# Reading an Interface on a DUF6630 Domain-Containing Protein, One Replacement at a Time

## The chemical problem

The target is a DUF6630 domain-containing protein from Hymenobacter sp., and the binder is a minibinder of 87 residues. The site poses a mixed problem. Tryptophans, tyrosines, leucines and a proline offer broad nonpolar and aromatic surface, but glutamates and aspartates are scattered among them. A binder must therefore cover greasy patches while giving the acidic groups something they can tolerate or, better, pair with.

Nothing here has been tested at the bench: the structures are computed, and each effect is called from the score that a structure prediction model gives the interface.

The target sequence is: MTLEDELRELGVFLALFLPDPALAPTILAELTHRCTTDDGYNLAPWPTLWELLLDYGYAWALPWHTAPEEAAYGLRVLWESTGLPPATFPHLPATSPTAEHLVRALGAQVRAQQVVLSALYEDSDYVVLAFTKAATWAAVQQAAAAADGELASV

The starting binder sequence is: SEMFEKIKGFAMRFLYKLEYERPYLEEKAEAAKDIVFHAVEGGESEGEGSKEIVEILDSFASDMSSIALKMYKKLKKEALEFIEENS

Here is the predicted structure of the unmutated complex.
Amino acid sequence: MTLEDELRELGVFLALFLPDPALAPTILAELTHRCTTDDGYNLAPWPTLWELLLDYGYAWALPWHTAPEEAAYGLRVLWESTGLPPATFPHLPATSPTAEHLVRALGAQVRAQQVVLSALYEDSDYVVLAFTKAATWAAVQQAAAAADGELASV
Amino acid sequence: SEMFEKIKGFAMRFLYKLEYERPYLEEKAEAAKDIVFHAVEGGESEGEGSKEIVEILDSFASDMSSIALKMYKKLKKEALEFIEENS
């Protein structure tokens, strides 16, 4: 898989993922630039993309040790910055014992609104979260995989 | 208000990203997140809270990506007007 092929697949990802698909060429151009400069010669496109999405507000980096109320705050901010109506953000349990429990509860709840809470990256220390559309989830997962990335549902 | 929440949301998102990217800044980022998240809970006005958050963000400006810095500069311009009106 060439860099050009990976970037093409991530252009498909962006067109399906973004709340405004018209932004896809702009973000893809930034991604392409970062991956093709001297500083970016060894940068993998998938992690570079979700770092850009963090900067644009379409993703949220969440350490697993985060207090549940701070995790809930971050997920509400992400919901709104993704262009989802604030009034439709689910009511989350006030007594979630951990951020992980709260994230999984939210993931289960938003499916009723045809929204998938997705992980763009996850390890034992933190997760990079985004809200994706259920209708296109399989296509965005396939586009990520084609670019040697991994998109998982929560 | 909408402006205070935008400033707070930007700051929290940035600080969470910074914490995982720069482990040597973890203590500083965590302390900053605590201040930002709890802003105005001590009875401060949203103008005062926004000013405190802007001061924190300015202290981290050299740690922002070019995209984050561009977005912050736009946000800061509006935030300073809000602070002037609400302090």
């Amino acid at each position: 898989m060439t860099l050009e092929d990976e970037l093409r697949e991530l252009g498909v990802f962006l067109a399906l993922f973004l709340p405004d698909p018209a932004l896809a060429p702009t973000i893809l151009a930034e991604l392409t630039h970062r991956c093709t400069t001297d500083d970016g010669y060894n940068l993998a496109p998938w992690p570079t993309l979700w770092e850009l999405l963090l900067d644009y507000g379409y993703a949220w980096a969440l350490p697993w040790h985060t207090a549940p109320e701070e995790a809930a705050y971050g997920l509400r901010v992400l919901w709104e910055s993704t262009g989802l109506p604030p009034a439709t953000f689910p009511h989350l349990p006030a007594t979630s014992p951990t951020a992980e429990h709260l994230v999984r509860a939210l993931g289960a709840q938003v499916r009723a609104q045809q929204v998938v809470l997705s992980a763009l990256y996850e390890d034992s220390d933190y997760v990079v979260l985004a809200f994706t559309k259920a209708a296109t989830w399989a296509a965005v997962q396939q586009a990520a995989a084609a670019a040697d990335g991994e998109l998982a549902s929560v | 208000s909408e402006m205070f929440e935008k400033i707070k949301g930007f700051a929290m998102r940035f600080l969470y990203k910074l914490e995982y990217e720069r482990p040597y800044l973890e203590e500083k980022a965590e302390a900053a997140k605590d201040i930002v998240f709890h802003a105005v809970e001590g009875g401060e006005s949203e103008g005062e809270g926004s000013k405190e958050i802007v001061e924190i963000l300015d202290s981290f400006a050299s740690d922002m990506s070019s995209i984050a810095l561009k977005m912050y500069k736009k946000l800061k311009k509006e935030a300073l007007e809000f602070i002037e009106e609400n302090s």

In the starting model, helix 1 of the binder does most of the work. Its M12, R13, Y16 and Y20 lie against target residues such as W50, G57, W60, A61 and P63, while its K17 forms a salt bridge with the target's D55. F37 on helix 2 meets the target's E69, E70 and Y73. I67 and M71 on helix 4 cover the target's Y56, with I67 also reaching E30 and D55. The starting binder is the first current lead. Each step below changes the current lead, and a replacement is kept only if the score improves.

## 1. Position 71

The replacement is M to Q at position 71, on helix 4 at the edge of the interface. It is superior by the score, so Q71 joins the current lead. The methionine rests against the target's Y56. The glutamine gives up that contact, and its side chain instead hydrogen-bonds to the backbone of the target's D55. A likely reason for the gain is polarity: an amide can hydrogen-bond to exposed backbone, which a methionine side chain does poorly.

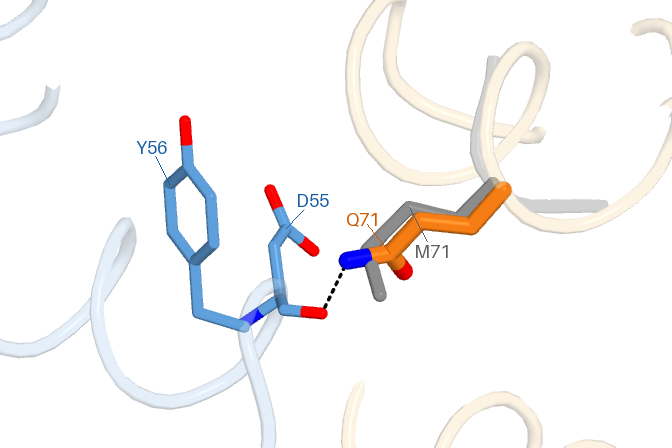
Close-up of M71Q with the target's D55 and Y56; the old side chain is gray, the new one orange and the target's residues blue. Each close-up shows one of several predicted models, with close polar atoms joined by dashes; the description keeps to bonds found in a majority of the models.

## 2. Positions 9, 21 and 34

Three replacements arrive together: G to P at position 9, E to L at position 21, and D to K at position 34. The variant is a much poorer predicted binder, and the current lead stays. In the lead, the backbone of G9 hydrogen-bonds to the target's Y73. E21 sits near the target's E51 and D34 near its E70, both pairings of like charge. Swapping out those acids looks sensible on paper, yet the model no longer places the binder with confidence. Proline fits badly inside a helix, so P9 may be part of the trouble, but the trio cannot be separated here.

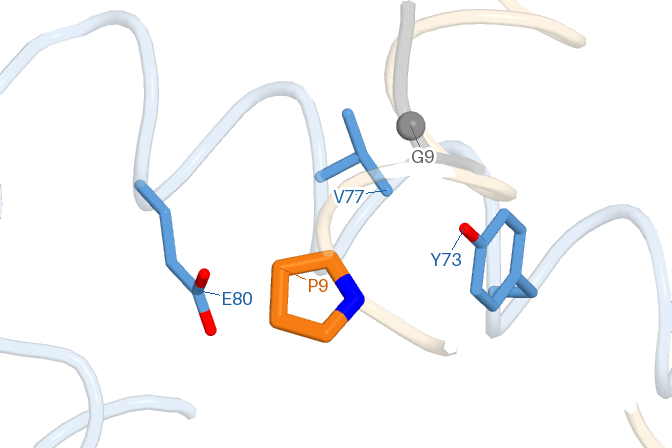
Close-up of G9P, laid onto the earlier design's pose, with the target's Y73, V77 and E80.

## 3. Positions 13, 20 and 37

The replacements are R to M at position 13, Y to M at position 20, and F to N at position 37. Together they are computed to be strongly unfavorable, and the current lead is unchanged. All three positions touch the target beforehand. The side chain of R13 hydrogen-bonds to the backbone of L54 and lies against G57 and W60. Y20 covers the target's W50 and Y126, and F37 meets E69, E70 and Y73. Afterwards no reliable placement remains to compare. The set removes a positive charge and two aromatic rings at once, which may be more than the interface can lose, though no single replacement can be blamed.

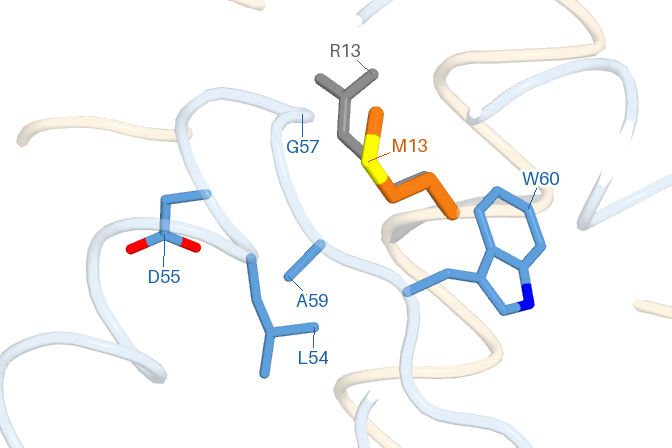
Close-up of R13M, laid onto the earlier design's pose, with the target's L54, D55, G57, A59 and W60.

## 4. Positions 37 and 67

Two replacements are made: F to Y at position 37 on helix 2, and I to V at position 67 on helix 4. The pair is a better predicted binder, and both changes enter the current lead. Y37 keeps its contacts with the target's E70 and Y73 but drops E69. V67 keeps all the neighbors that I67 had: E30, D55 and Y56. Elsewhere, the binder's K17 now also touches the target's E51. These are small shifts, and they do not clearly explain the gain. What can be said is that V67 is a slightly smaller nonpolar side chain that holds the same ground; how much each replacement contributes is unknown.

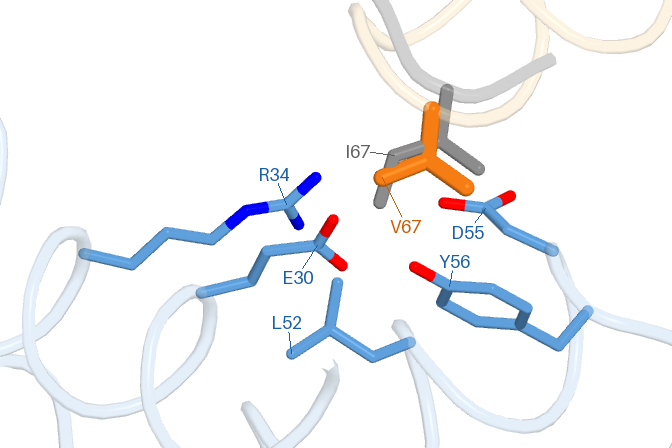
Close-up of I67V with the target's E30, R34, L52, D55 and Y56.

## 5. Position 16

The replacement is Y to S at position 16, in the middle of helix 1. The score comes out about level, so Y16 stays in the current lead. This is a drastic change in size. The tyrosine lies against the target's W60, P63 and T66 and hydrogen-bonds to E70. The serine keeps only W60 from that set, but its side chain hydrogen-bonds to the backbone of A61. Around it, the binder's E19 moves into contact with the target's P63 and H65, Y37 reaches E69, and K17 lets go of E51. The new contacts may roughly repay the lost ones.

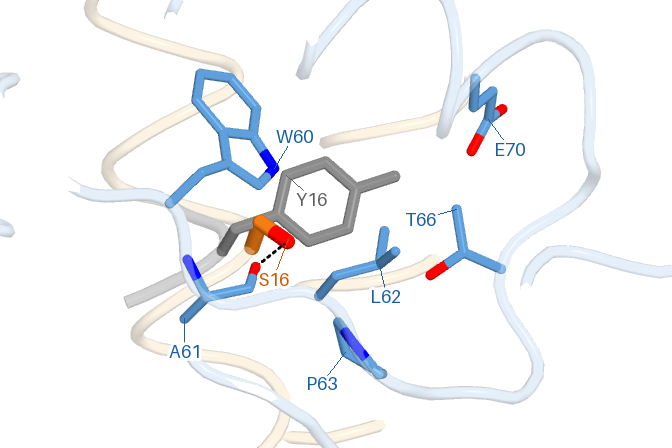
Close-up of Y16S with the target's W60, A61, L62, P63, T66 and E70.

## 6. Positions 13, 21 and 66

Now come R to E at position 13, E to M at position 21, and S to E at position 66. The combination is far inferior by the score, and the current lead holds. R13 again starts with a hydrogen bond to the backbone of the target's L54 and contact with G57 and W60. E21 is close to the target's like-charged E51, and S66 only grazes R34. The variant has no dependable pose. Reversing the charge at position 13 places an acid in a neighborhood that already holds the target's D55, a plausible source of repulsion, but the other two replacements remain possible contributors.

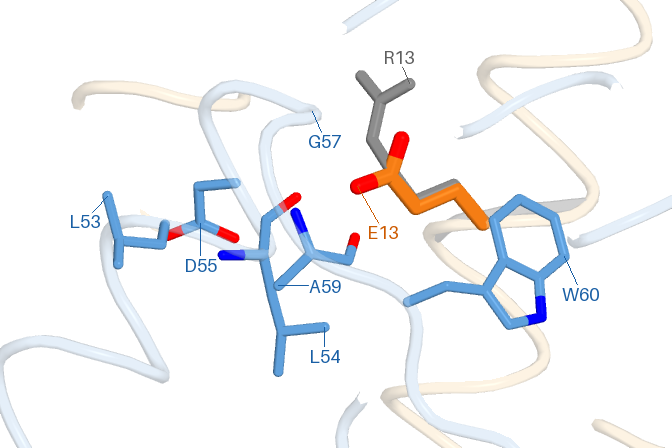
Close-up of R13E, laid onto the earlier design's pose, with the target's L53, L54, D55, G57, A59 and W60.

## 7. Positions 17 and 19

The replacements are K to W at position 17 and E to A at position 19, both on helix 1. Together they make a much poorer predicted binder, so neither is carried forward. K17 touches the target's E51 and L54 and forms a salt bridge with D55. E19 has no lasting contact with the target in the current lead. The new model gives no trustworthy placement. Tryptophan is large and uncharged, so it cannot replace the salt bridge; that may matter here, although the pair leaves the question open.

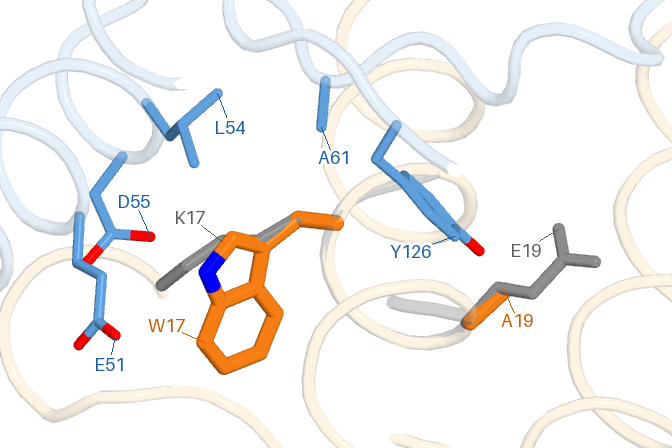
Close-up of K17W and E19A, laid onto the earlier design's pose, with the target's E51, L54, D55, A61 and Y126.

## 8. Position 34

This time D to K at position 34 stands alone. Its score is nearly identical to that of the current lead, which therefore stays as it is. On helix 2, neither the aspartate nor the lysine holds a steady contact with the target, so a small effect is no surprise, even with the charge reversed. The only contact that changes is elsewhere: the binder's K17 no longer touches the target's E51. The result also suggests that this replacement alone does not account for the collapse in step 2, though the lead has changed since then.

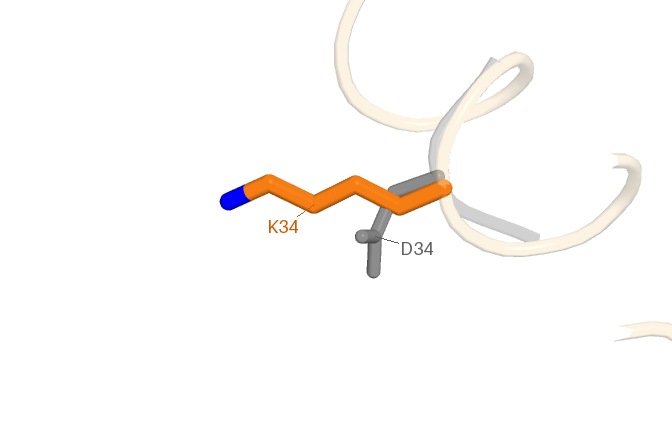
Close-up of D34K, with no target residue close enough to be drawn.

## 9. Positions 21, 37 and 66

Methionine goes in at three places: E to M at position 21, Y to M at position 37, and S to M at position 66. The result is computed to be strongly unfavorable, and the current lead survives. Y37 touches the target's E70 and Y73, E21 lies near E51, and S66 sits at the margin by R34. With all three changed, the binder has no well-defined pose. Losing the aromatic ring beside Y73 may hurt, but this set does not isolate it.

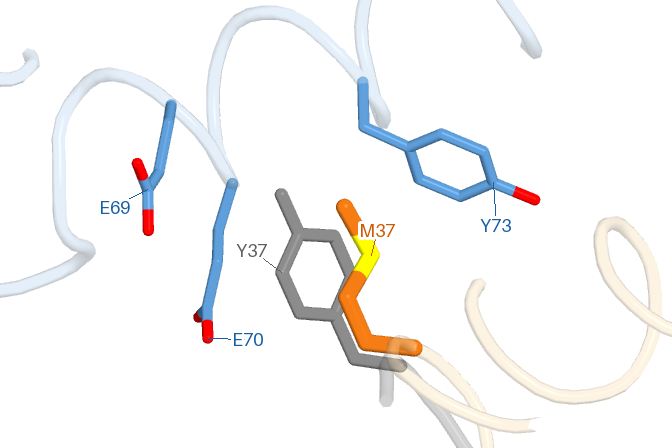
Close-up of Y37M with the target's E69, E70 and Y73.

## 10. Positions 14, 16 and 37

The replacements are F to M at position 14, Y to S at position 16, and Y to F at position 37. The trio is superior by the score, and all three enter the current lead. M14, like F14 before it, makes no steady contact with the target. S16 gives up the tyrosine's contacts with W60, P63, T66 and E70, and its side chain hydrogen-bonds to the backbone of A61. F37 regains E69 alongside E70 and Y73, while K17 drops E51. Since Y to S at position 16 was about neutral alone in step 5, the gain probably depends on the other replacements or on the combination. The contacts do not settle which.

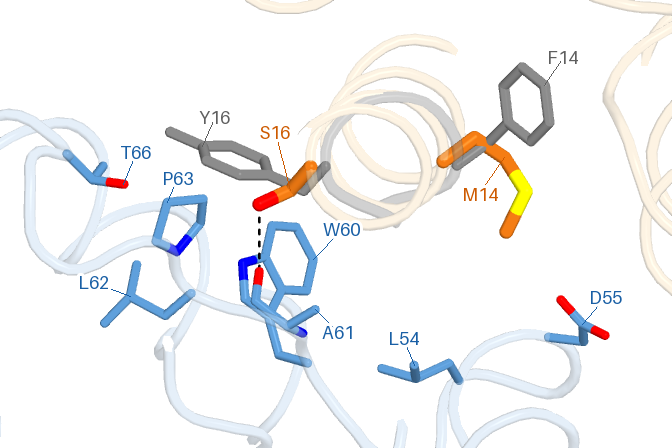
Close-up of Y16S and F14M with the target's L54, D55, W60, A61, L62, P63 and T66.

## 11. Position 24

The replacement is Y to E at position 24, near the start of helix 2. It makes no real difference to the score, and Y24 stays. Neither side chain holds a steady contact with the target. That fits the flat result: trading an aromatic ring for a negative charge should matter less where the target is out of reach.

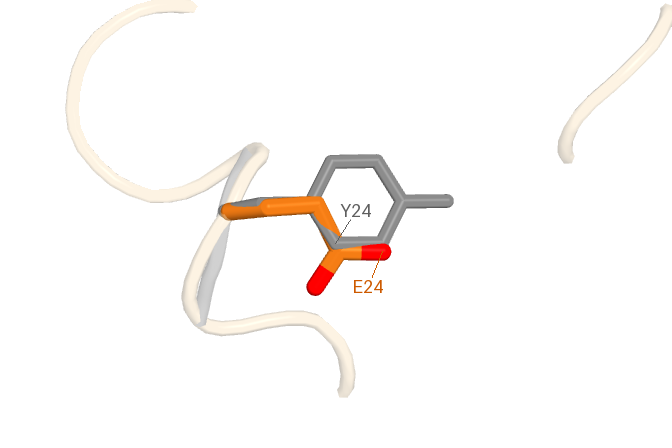
Close-up of Y24E, with no target residue close enough to be drawn.

## 12. Positions 22 and 66

Here R to K at position 22 is combined with S to D at position 66. The pair scores on a par with the current lead and is not adopted. Position 22, in a loop, has no steady target contact with either residue, and both carry a positive charge. S66, at the start of helix 4, lightly touches the target's E30 and R34; D66 loses even that. So little contact is at stake that a level score seems reasonable.

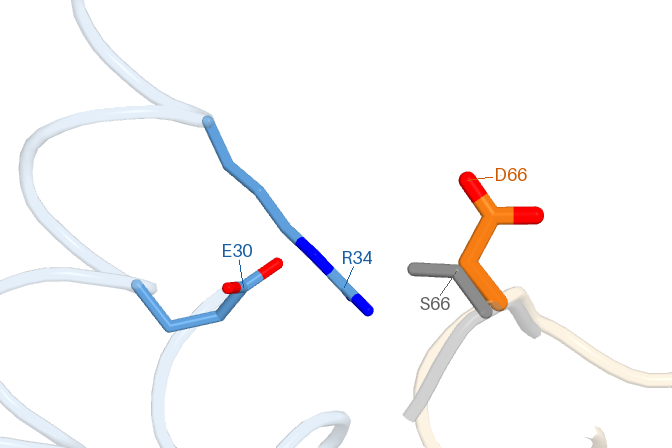
Close-up of S66D with the target's E30 and R34.

## 13. Positions 34 and 40

D to K at position 34 returns, now with V to L at position 40. The score again stays about the same, and the current lead is kept. This time K34 does find a partner, touching the target's E70 and forming a salt bridge with it. Position 40, in a loop, has no steady contact before or after. A new salt bridge with no visible benefit is instructive: it may be too exposed to add much.

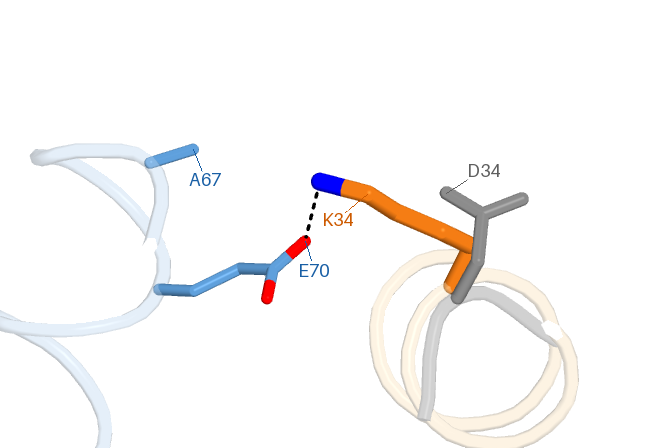
Close-up of D34K with the target's A67 and E70.

## 14. Position 17

The replacement is K to V at position 17, by itself. It is a far poorer predicted binder, and K17 stays. Valine keeps the contact with the target's L54 but loses the salt bridge with D55. The whole pose shifts as well: the binder's M12 loses W60, and V67 loses E30. The nonpolar contact survives while the charge pairing does not, so the positive charge beside D55 is probably what matters most here.

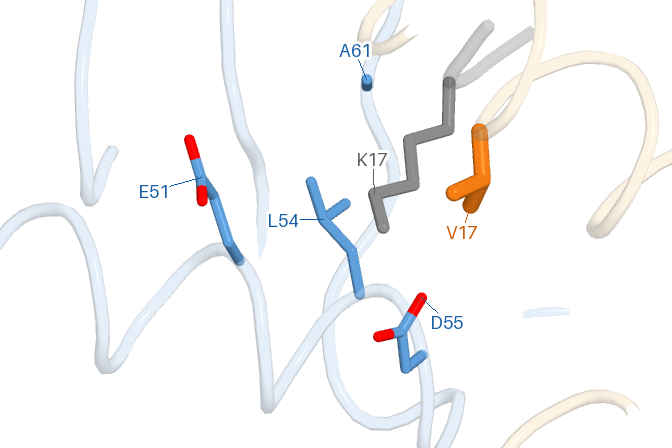
Close-up of K17V with the target's E51, L54, D55 and A61.

## 15. Positions 34, 49 and 50

D to K at position 34 comes with G to A at position 49 and S to A at position 50. The set is neither superior nor inferior by any clear margin, and the current lead remains. K34 forms the salt bridge with the target's E70 once more. Positions 49 and 50, on helix 3, have no steady contact with the target in either version. Meanwhile the binder's Y20 swaps W50, L54 and A61 for P63 and D125. The contacts offer no clear reason why that rearrangement costs so little.

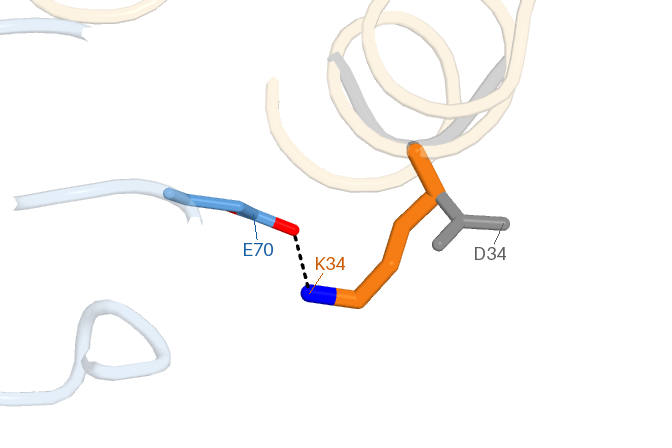
Close-up of D34K with the target's E70.

## 16. Positions 28, 34 and 49

The replacements are K to E at position 28, D to K at position 34, and G to A at position 49. The score is essentially unmoved, so none is retained. K34 again touches the target's E70 and forms a salt bridge with it, while positions 28 and 49 have no steady contact before or after. Y20 loses its contact with W50. As before, pairing with E70 from position 34 brings no evident gain, perhaps because the charge sits at the rim.

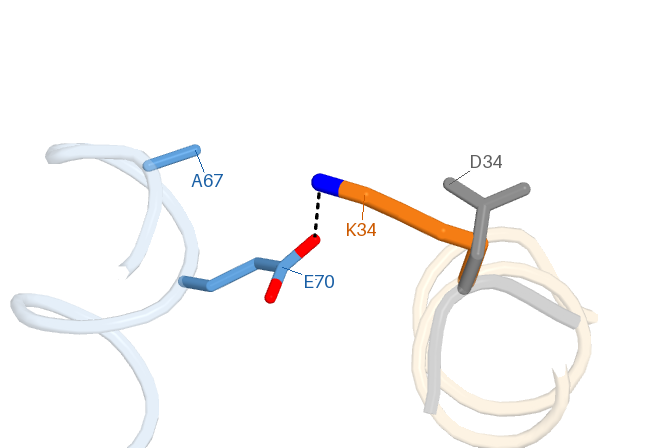
Close-up of D34K with the target's A67 and E70.

## 17. Position 67

The replacement is V to K at position 67, alone. It is computed to be strongly unfavorable, and V67 remains. On a contact list the lysine looks attractive: it forms a salt bridge with the target's E30, hydrogen-bonds to Y56 and still touches Y56, losing only D55. Yet the score falls steeply. A long, charged side chain may simply suit this spot less well than a compact nonpolar one, and the new polar contacts evidently do not make up for it.

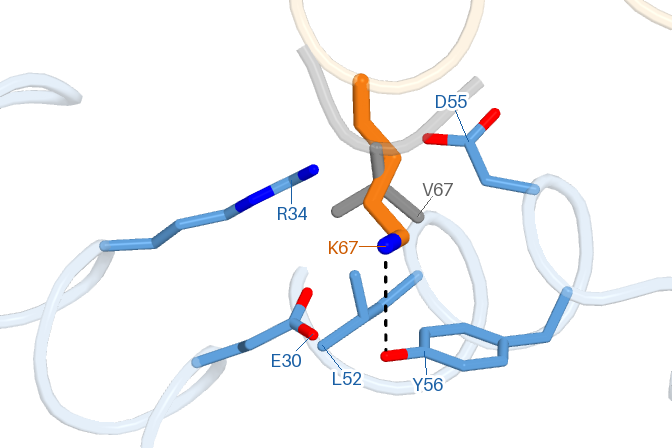
Close-up of V67K with the target's E30, R34, L52, D55 and Y56.

## 18. Positions 17 and 19

The replacements are K to E at position 17 and E to T at position 19. The pair is far inferior by the score, and the current lead stands. E17 still touches the target's L54 and D55, but it now sets a negative charge against D55 where there was a salt bridge. T19 loses the contact with P63 and the hydrogen bond to H65 that E19 makes. The binder's E21 also comes close to D55, M12 loses W60, and V67 loses E30. Charge repulsion at D55 is a likely cause, though the share due to position 19 is unknown.

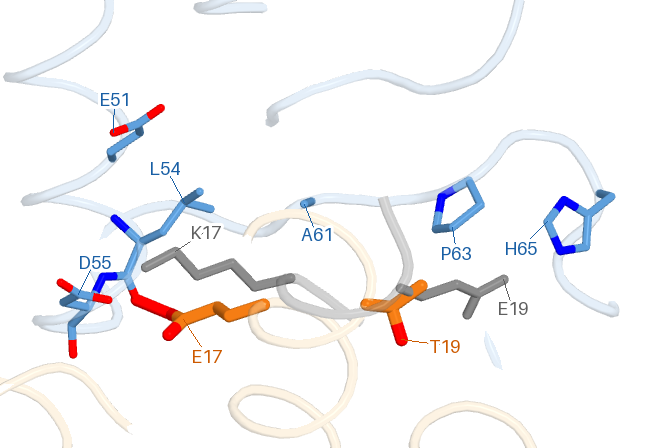
Close-up of K17E and E19T with the target's E51, L54, D55, A61, P63 and H65.

## What this target wants from a binder

The overall best design is the lead set in step 10. It differs from the starting binder by M14, S16, V67 and Q71, with position 37 back to its original phenylalanine, and it is a far better predicted binder than the start. Its sequence is: SEMFEKIKGFAMRMLSKLEYERPYLEEKAEAAKDIVFHAVEGGESEGEGSKEIVEILDSFASDMSSVALKQYKKLKKEALEFIEENS

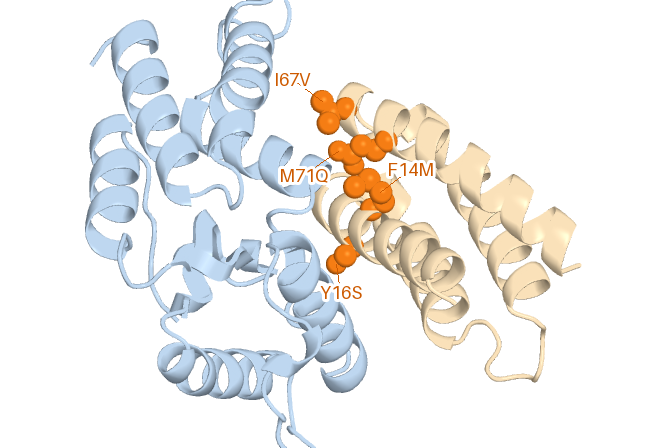
The whole final complex, with the target pale blue, the binder pale orange and the side chains that differ from the start shown as orange spheres.

The predictions favor a lysine at position 17 above all. It pairs with the target's D55, and losing its charge is costly even when the contact with L54 survives. Position 67 favors a compact nonpolar side chain against E30, D55 and Y56; valine serves well, and lysine should be avoided despite its apparent partners. At position 71, glutamine is preferred to methionine, with a hydrogen bond to the backbone of D55.

Other lessons are softer. Position 16 does not need a large aromatic, since serine holds about level alone and sits in the best design. Position 37 accepts phenylalanine or tyrosine beside Y73; asparagine and methionine appear only in failing combinations. R13, which reaches the backbone near L54 and lies against W60, and Y20, which covers W50, are best kept, as is G9, but none was changed alone. The same doubt covers E21, whose closeness to E51 looks like a flaw, yet every set that replaced it fared badly.

Finally, position 34 shows that a salt bridge at the edge, here with E70, need not improve the score. The predictions favor matching charge to D55 and keeping nonpolar cover over Y56, rather than adding charges wherever a partner is in reach.